# Tuning a nanobody against archaeal ribosomal protein eS6

A phenylalanine in a loop of eS6, an archaeal protein of the small ribosomal subunit, was the most distinctive residue of this binding site. The starting design, a 122-residue nanobody, gathered aromatic and aliphatic side chains around its ring.

Target sequence: MVSFKLVIGSKDGKCVQKEVQEPEAKTLLGKKIGDMISGDHLGFAGYEFQITGGSDYCGFPMRKDIEGFSRKKILAVEAIGLRKKAKGVRTRKTICGNTIHPKISQVNLKITKEGKEPIVAPPKTEEKK

Starting nanobody: QVQLQESGGGLVQAGGSLRLSCAVSGSIRIALLMDWYRQAPGKQRELVASLFENDWTYYADSVKGRFTITRDNAKNTVYLQMNSLKPEDTAVYYCHAEYENEENPRDTDDYWGQGTQVTVSS

All structures were modelled, and each verdict on whether binding rose, fell or held came from computation rather than experiment. Residues are numbered sequentially along each chain, not by an antibody scheme.

In the starting model, the target's Phe69 met the nanobody's Leu33 in CDR1, Leu47 in the framework, and Ser50, Phe52, Trp56 and Tyr58 in CDR2. CDR2 also reached the target's His101, Pro102 and Lys103, while CDR3 ran along its Tyr57, Cys58, Phe60, Ser70 and Arg71. Each design was built on and compared with the baseline, the best design up to that point.

## 1. Glu100→Asp

With Glu100→Asp in CDR3, the design ranked worse. The glutamate had formed a hydrogen bond with the target's Tyr57, and the mutant could not be placed reliably. Aspartate keeps the charge but is one carbon shorter, so it may have lacked the reach.

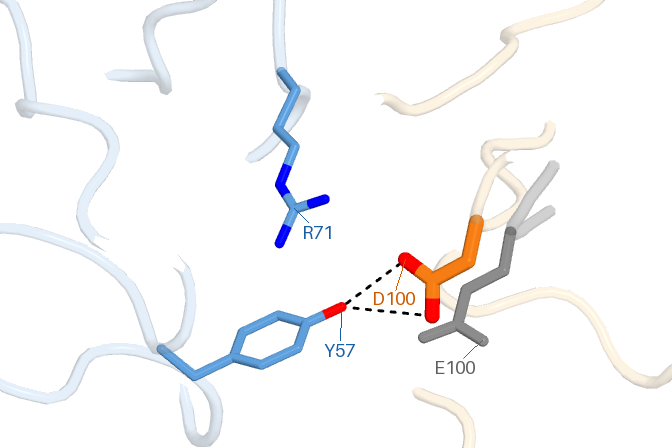
Glu100→Asp near the target's Tyr57 and Arg71, with the old side chain gray, the new one orange and target residues blue. Dashes in these pictures mark polar contacts in a single prediction; the text goes by what most predictions agree on, which may be fewer bonds.

## 2. Phe52→Thr

The CDR2 mutation Phe52→Thr underperformed badly in silico. Phenylalanine had rested against the target's Phe69, His101 and Pro102, whereas the threonine design had no dependable pose. A small, polar side chain probably could not fill the space among those rings.

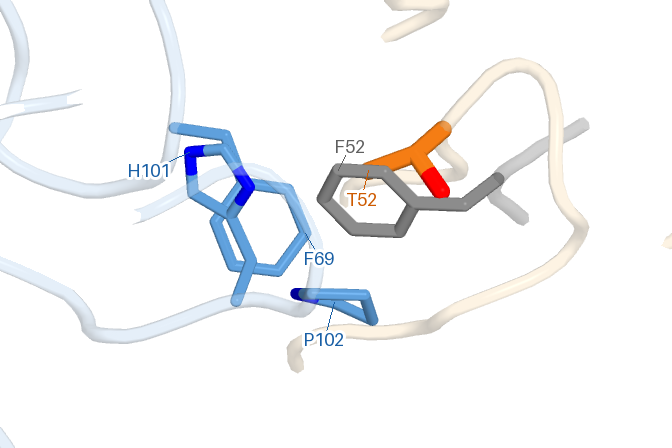
Phe52→Thr with the target's Phe69, His101 and Pro102.

## 3. His96→Asn

His96→Asn, at the base of CDR3, ranked far worse. The histidine had only grazed the target's Ser70, yet its replacement left the complex uncertain. So faint a contact does not explain the loss; the histidine may have supported the loop's shape.

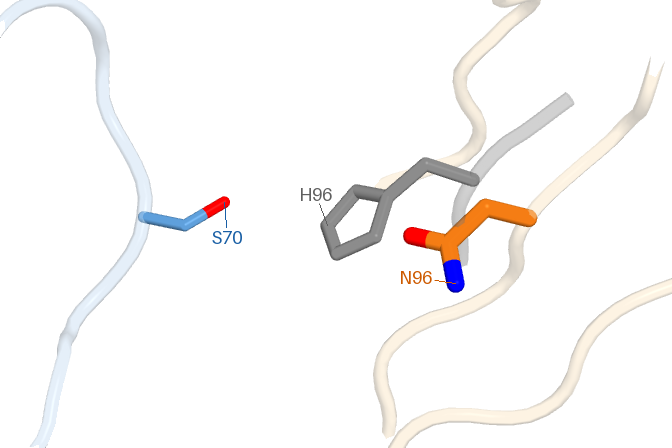
His96→Asn beside the target's Ser70.

## 4. Asn101→Asp

After Asn101→Asp in CDR3, the modelled interface improved, and this design became the baseline. Neither side chain touched the target consistently. Elsewhere, the nanobody's Leu32 gained contact with the target's Lys103, and the backbone of the nanobody's Pro105 gained a hydrogen bond to the target's Arg71. The benefit was presumably indirect, perhaps arising from loop shape or the added negative charge.

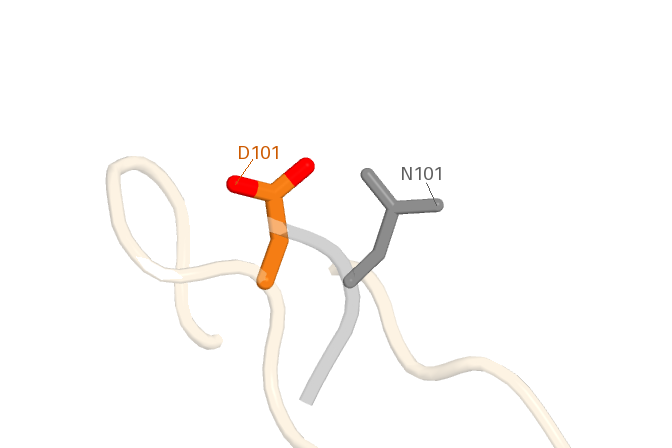
Asn101→Asp, with no target residue close enough to be drawn.

## 5. Asn54→Leu

Asn54→Leu in CDR2 made the modelled interaction much weaker. Asparagine had lain against the target's Pro102, but leucine found no stable partner. The nanobody's Leu32 also lost the target's Lys103, and its Phe52 lost the target's Phe69. These wider losses suggest that asparagine, which often favors turns, helped position the loop.

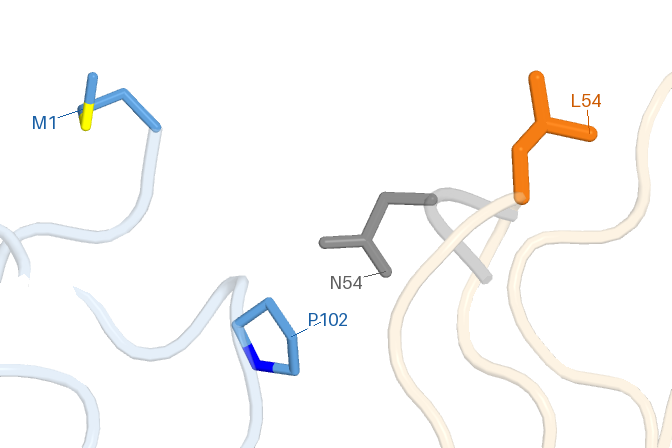
Asn54→Leu with the target's Met1 and Pro102.

## 6. Pro105→Ile

The design carrying Pro105→Ile in CDR3 outperformed the baseline in silico and replaced it. Isoleucine kept the backbone hydrogen bond to the target's Arg71 and added contact with the target's Cys58. Nonpolar contact suits a cysteine side chain and plausibly contributed to the gain.

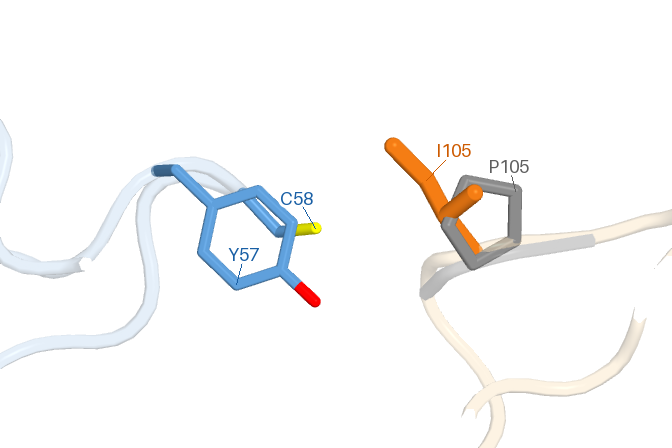
Pro105→Ile next to the target's Tyr57 and Cys58.

## 7. Asn54→Gln, His96→Tyr, Ile105→Tyr and Arg106→Lys

Together, Asn54→Gln in CDR2 and His96→Tyr, Ile105→Tyr and Arg106→Lys in CDR3 ranked far worse. The original residues had touched the target's Pro102, Cys58, Phe60, Arg71 and, faintly, Ser70; the new complex was too uncertain to read. Nanobody positions 54 and 96 had already proved sensitive, but no single mutation could be blamed.

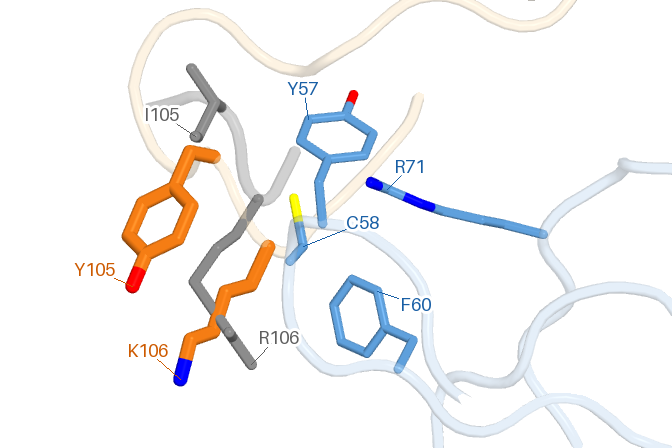
Arg106→Lys and Ile105→Tyr with the target's Tyr57, Cys58, Phe60 and Arg71.

## 8. Arg106→Lys

On its own, Arg106→Lys left the ranking about the same, and the baseline kept arginine. Lysine lost the hydrogen bond to the backbone of the target's Cys58, but still lay along the target's Cys58 and Phe60 and bonded through its backbone to Arg71. A long, positively charged side chain apparently sufficed.

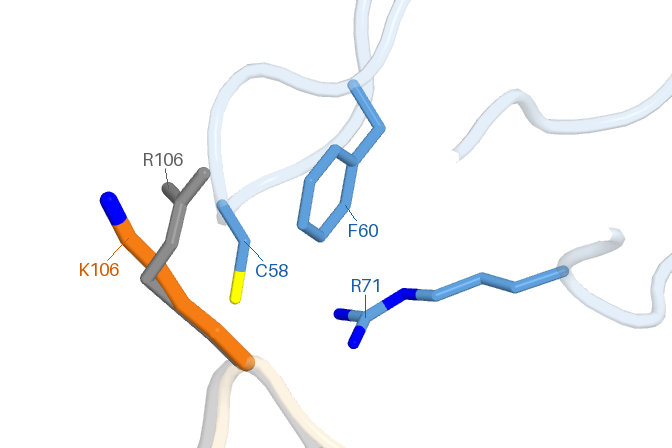
Arg106→Lys against the target's Cys58, Phe60 and Arg71.

## 9. Tyr58→Trp

Tyr58→Trp in CDR2 performed on a par with the baseline in silico and was not adopted here. Tyrosine had touched the target's Gly30 and Phe69, while tryptophan touched only Phe69. Either aromatic ring seemed able to flank that phenylalanine.

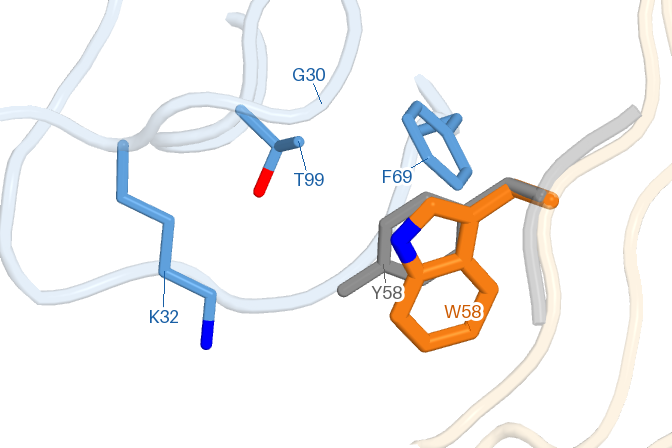
Tyr58→Trp with the target's Gly30, Lys32, Phe69 and Thr99.

## 10. Glu53→Ile, Ile105→Phe, Arg106→Lys and Thr108→Asn

When Glu53→Ile in CDR2 joined Ile105→Phe, Arg106→Lys and Thr108→Asn in CDR3, the modelled interface deteriorated sharply. No trustworthy pose emerged. In the baseline, Glu53 had brushed the target's Lys103, while the CDR3 residues had engaged its Cys58, Phe60 and Arg71. Lysine had been tolerated alone, so the other mutations, or the combination, were the likelier cause.

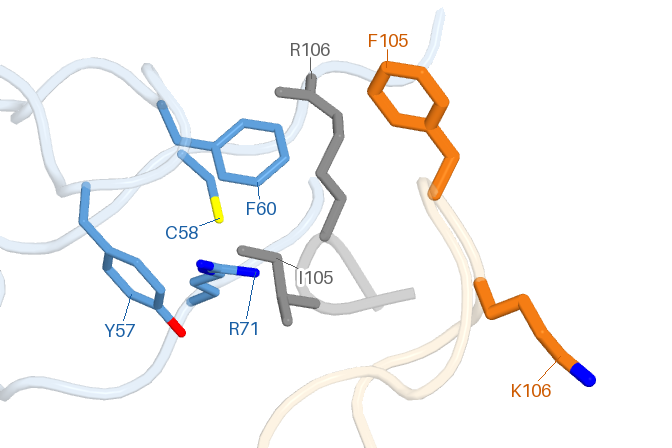
Ile105→Phe and Arg106→Lys, overlaid on the baseline pose, with the target's Tyr57, Cys58, Phe60 and Arg71.

## 11. Ser50→Thr

The modelled interaction was essentially unchanged by Ser50→Thr in CDR2, so serine stayed. Both side chains sat against the target's Phe69, and the nanobody's Phe52 picked up contact with the target's Lys103. There seemed to be room for an extra methyl group, but no clear reward.

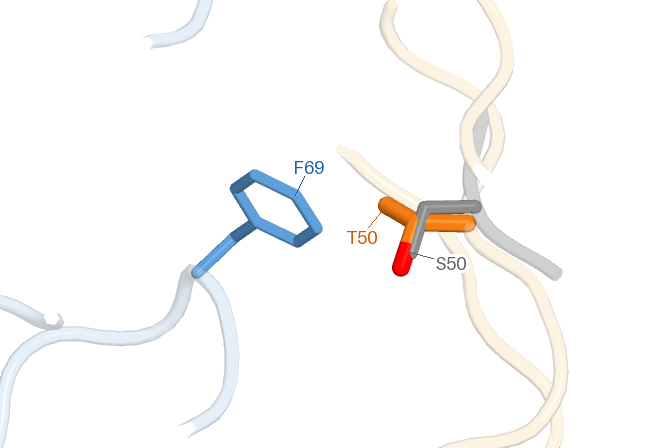
Ser50→Thr beside the target's Phe69.

## 12. Phe52→Gln

Phe52→Gln in CDR2 ranked far below the baseline. Glutamine only skimmed the target's Phe69, His101 and Pro102, where phenylalanine had fitted closely. In CDR3, the nanobody's Ile105 lost its hold on the target's Cys58 and Arg71, and its Arg106 no longer lay against Cys58. As with threonine, a polar side chain appeared to be a poor substitute for the ring.

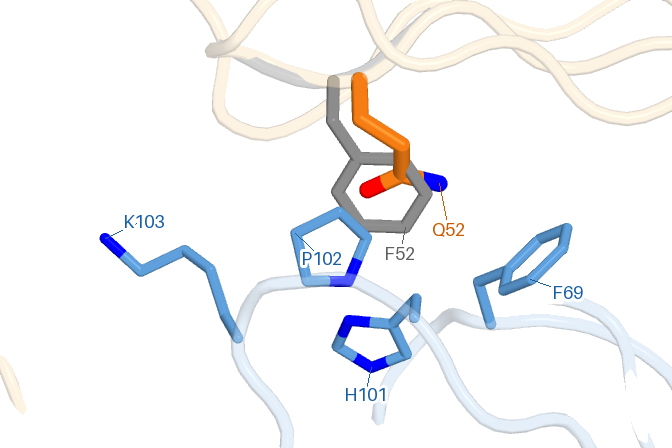
Phe52→Gln with the target's Phe69, His101, Pro102 and Lys103.

## 13. Ser50→Tyr

With Ser50→Tyr in CDR2, the design underperformed by a wide margin in silico. Serine had sat against the target's Phe69, and the tyrosine design could not be positioned with confidence. Since threonine had fitted, the much larger ring probably crowded the space that Phe69 needed.

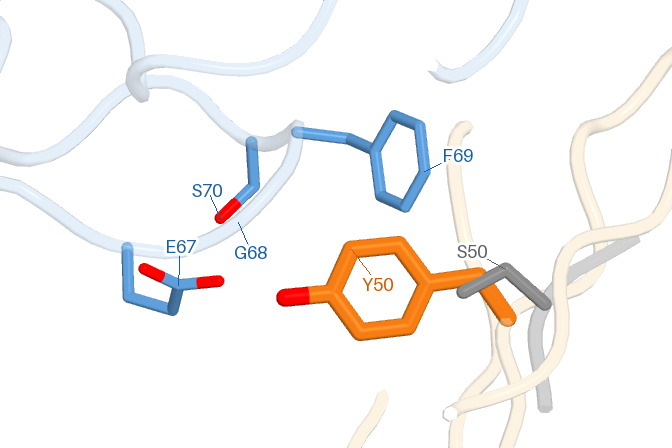
Ser50→Tyr near the target's Glu67, Gly68, Phe69 and Ser70.

## 14. Ile105→Leu

Ile105→Leu in CDR3 weakened the modelled interaction. Isoleucine's contact with the target's Cys58 and backbone hydrogen bond to its Arg71 gave way to marginal contacts with those residues and Tyr57. The two side chains are isomers, so shape probably mattered more than hydrophobicity.

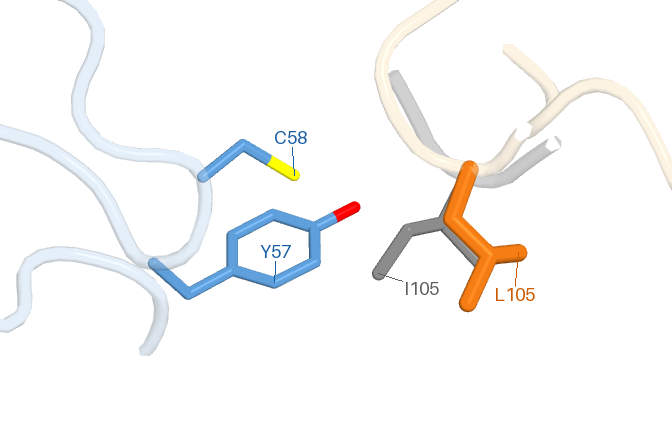
Ile105→Leu next to the target's Tyr57 and Cys58.

## 15. Asp35→His

The design with Asp35→His in CDR1 ranked much worse. Aspartate had made only slight contact with the target's Ser70, and histidine left the binding mode unresolved. The contacts do not explain this, although both added bulk and lost charge could have disturbed the surroundings.

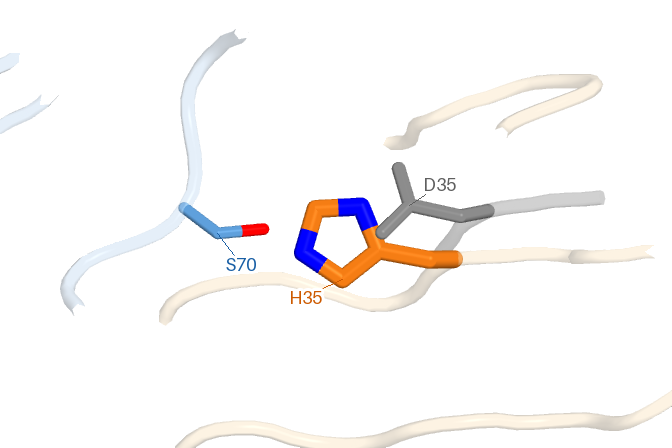
Asp35→His beside the target's Ser70.

## 16. Leu33→Ile, Phe52→Trp, Glu53→Gln and Asn54→Tyr

Combining Leu33→Ile in CDR1 with Phe52→Trp, Glu53→Gln and Asn54→Tyr in CDR2 made the modelled interface deteriorate severely. The original residues had covered the target's Phe69, His101 and Pro102 and brushed Lys103; the mutant had no reliable placement. Larger rings may have crowded this patch, but the individual effects could not be separated.

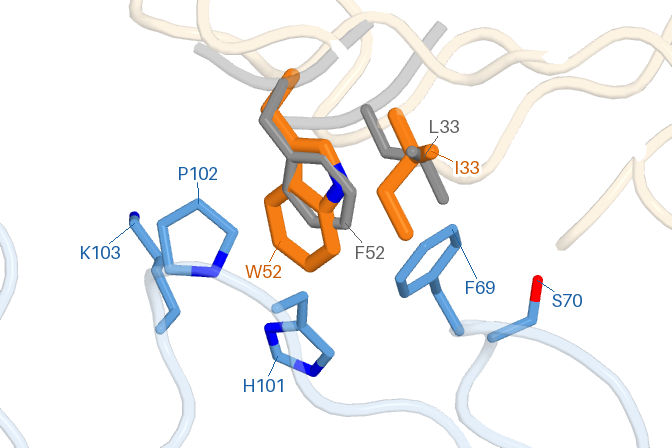
Phe52→Trp and Leu33→Ile with the target's Phe69, Ser70, His101, Pro102 and Lys103.

## 17. Tyr58→Trp, Ile105→Pro, Asp107→Ile and Asp109→Tyr

Tyr58→Trp in CDR2, with Ile105→Pro, Asp107→Ile and Asp109→Tyr in CDR3, ranked better, and the whole set entered the baseline. Tryptophan again kept the target's Phe69 and gave up Gly30. The restored proline retained the backbone hydrogen bond to the target's Arg71 and now also reached its Cys58, as isoleucine had.

Nanobody position 107 still only grazed the target's Arg71, and position 109 stayed out of regular contact. The nanobody's Phe52 gained the target's Lys103, while its Glu98 lost a hydrogen bond to the target's Ser70. These small shifts did not clearly explain the gain, and no mutation could take sole credit.

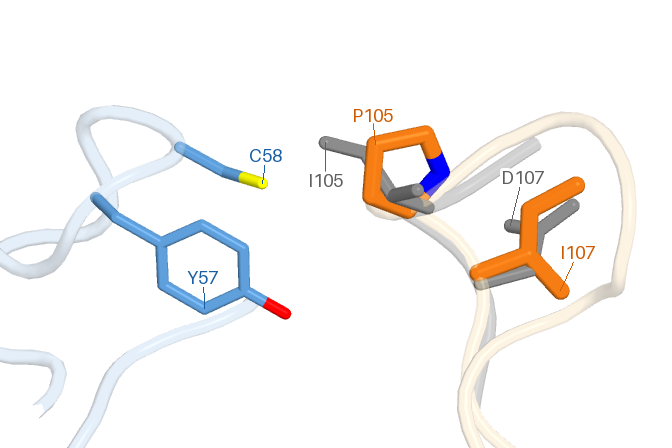
Ile105→Pro and Asp107→Ile with the target's Tyr57 and Cys58.

## 18. Asp110→Tyr

Asp110→Tyr in CDR3 underperformed in silico and was dropped. Aspartate had brushed the target's Ser70, whereas tyrosine formed a hydrogen bond with the backbone of the target's Arg71. The nanobody's Glu98 and Thr108 also gained hydrogen bonds, to the target's Ser70 and Arg71 respectively. However, the nanobody's Leu33 lost the target's Phe69 and Ser70, and its Phe52 lost the target's Lys103. The new bonds apparently did not repay the lost packing.

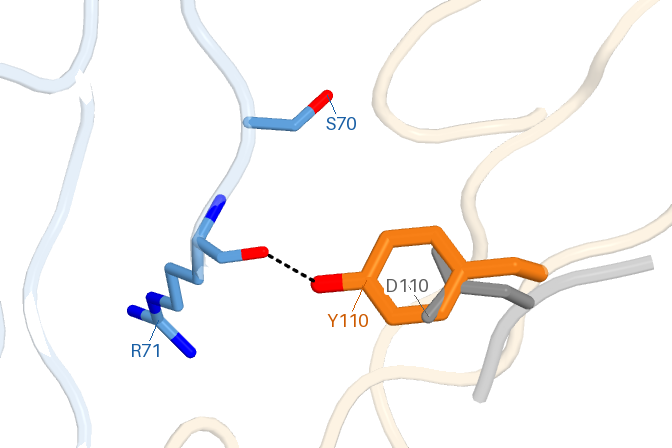
Asp110→Tyr near the target's Ser70 and Arg71.

## The final design and what the target favors

Design 17 was the best overall, ranking far better than the start with a confidently predicted interface. It carried Tyr58→Trp, Asn101→Asp, Asp107→Ile and Asp109→Tyr, with position 105 back at proline.

Final nanobody: QVQLQESGGGLVQAGGSLRLSCAVSGSIRIALLMDWYRQAPGKQRELVASLFENDWTWYADSVKGRFTITRDNAKNTVYLQMNSLKPEDTAVYYCHAEYEDEENPRITYDYWGQGTQVTVSS

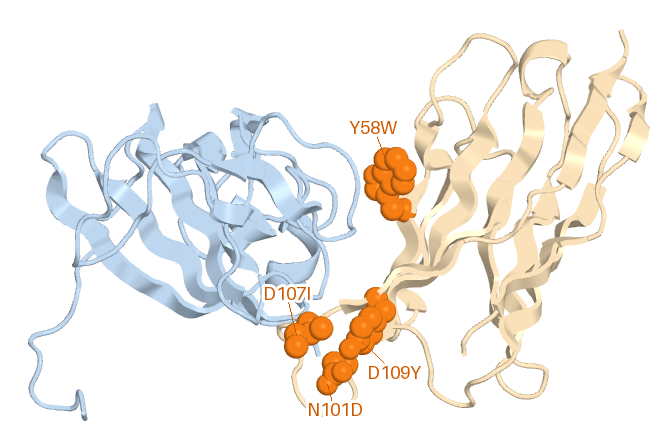
The final complex, with the target pale blue, the nanobody pale orange and side chains that differ from the start as orange spheres.

The predictions favored a close-fitting, largely nonpolar enclosure for the target's Phe69. On the nanobody, that meant phenylalanine at 52, a small serine or threonine at 50, and tyrosine or tryptophan at 58, alongside Leu33, Leu47 and Trp56. The nanobody's Asn54 lay against the target's Pro102, and its Glu53 formed a salt bridge with the target's Lys103.

In CDR3, they favored glutamate at 100 to reach the target's Tyr57, and arginine or lysine at 106 along its Cys58 and Phe60. Position 105 did best when isoleucine or proline both touched the target's Cys58 and bonded through the backbone to its Arg71. Aspartate was preferred to asparagine at nanobody position 101, despite making no lasting contact.

The predictions argued against polar replacements at nanobody position 52, a bulky ring at 50, leucine at 54 or 105, and trading packing around the target's Phe69 for peripheral hydrogen bonds. They also favored keeping the nanobody's Asp35, His96 and Asp110, which hardly touched the target yet were costly to replace.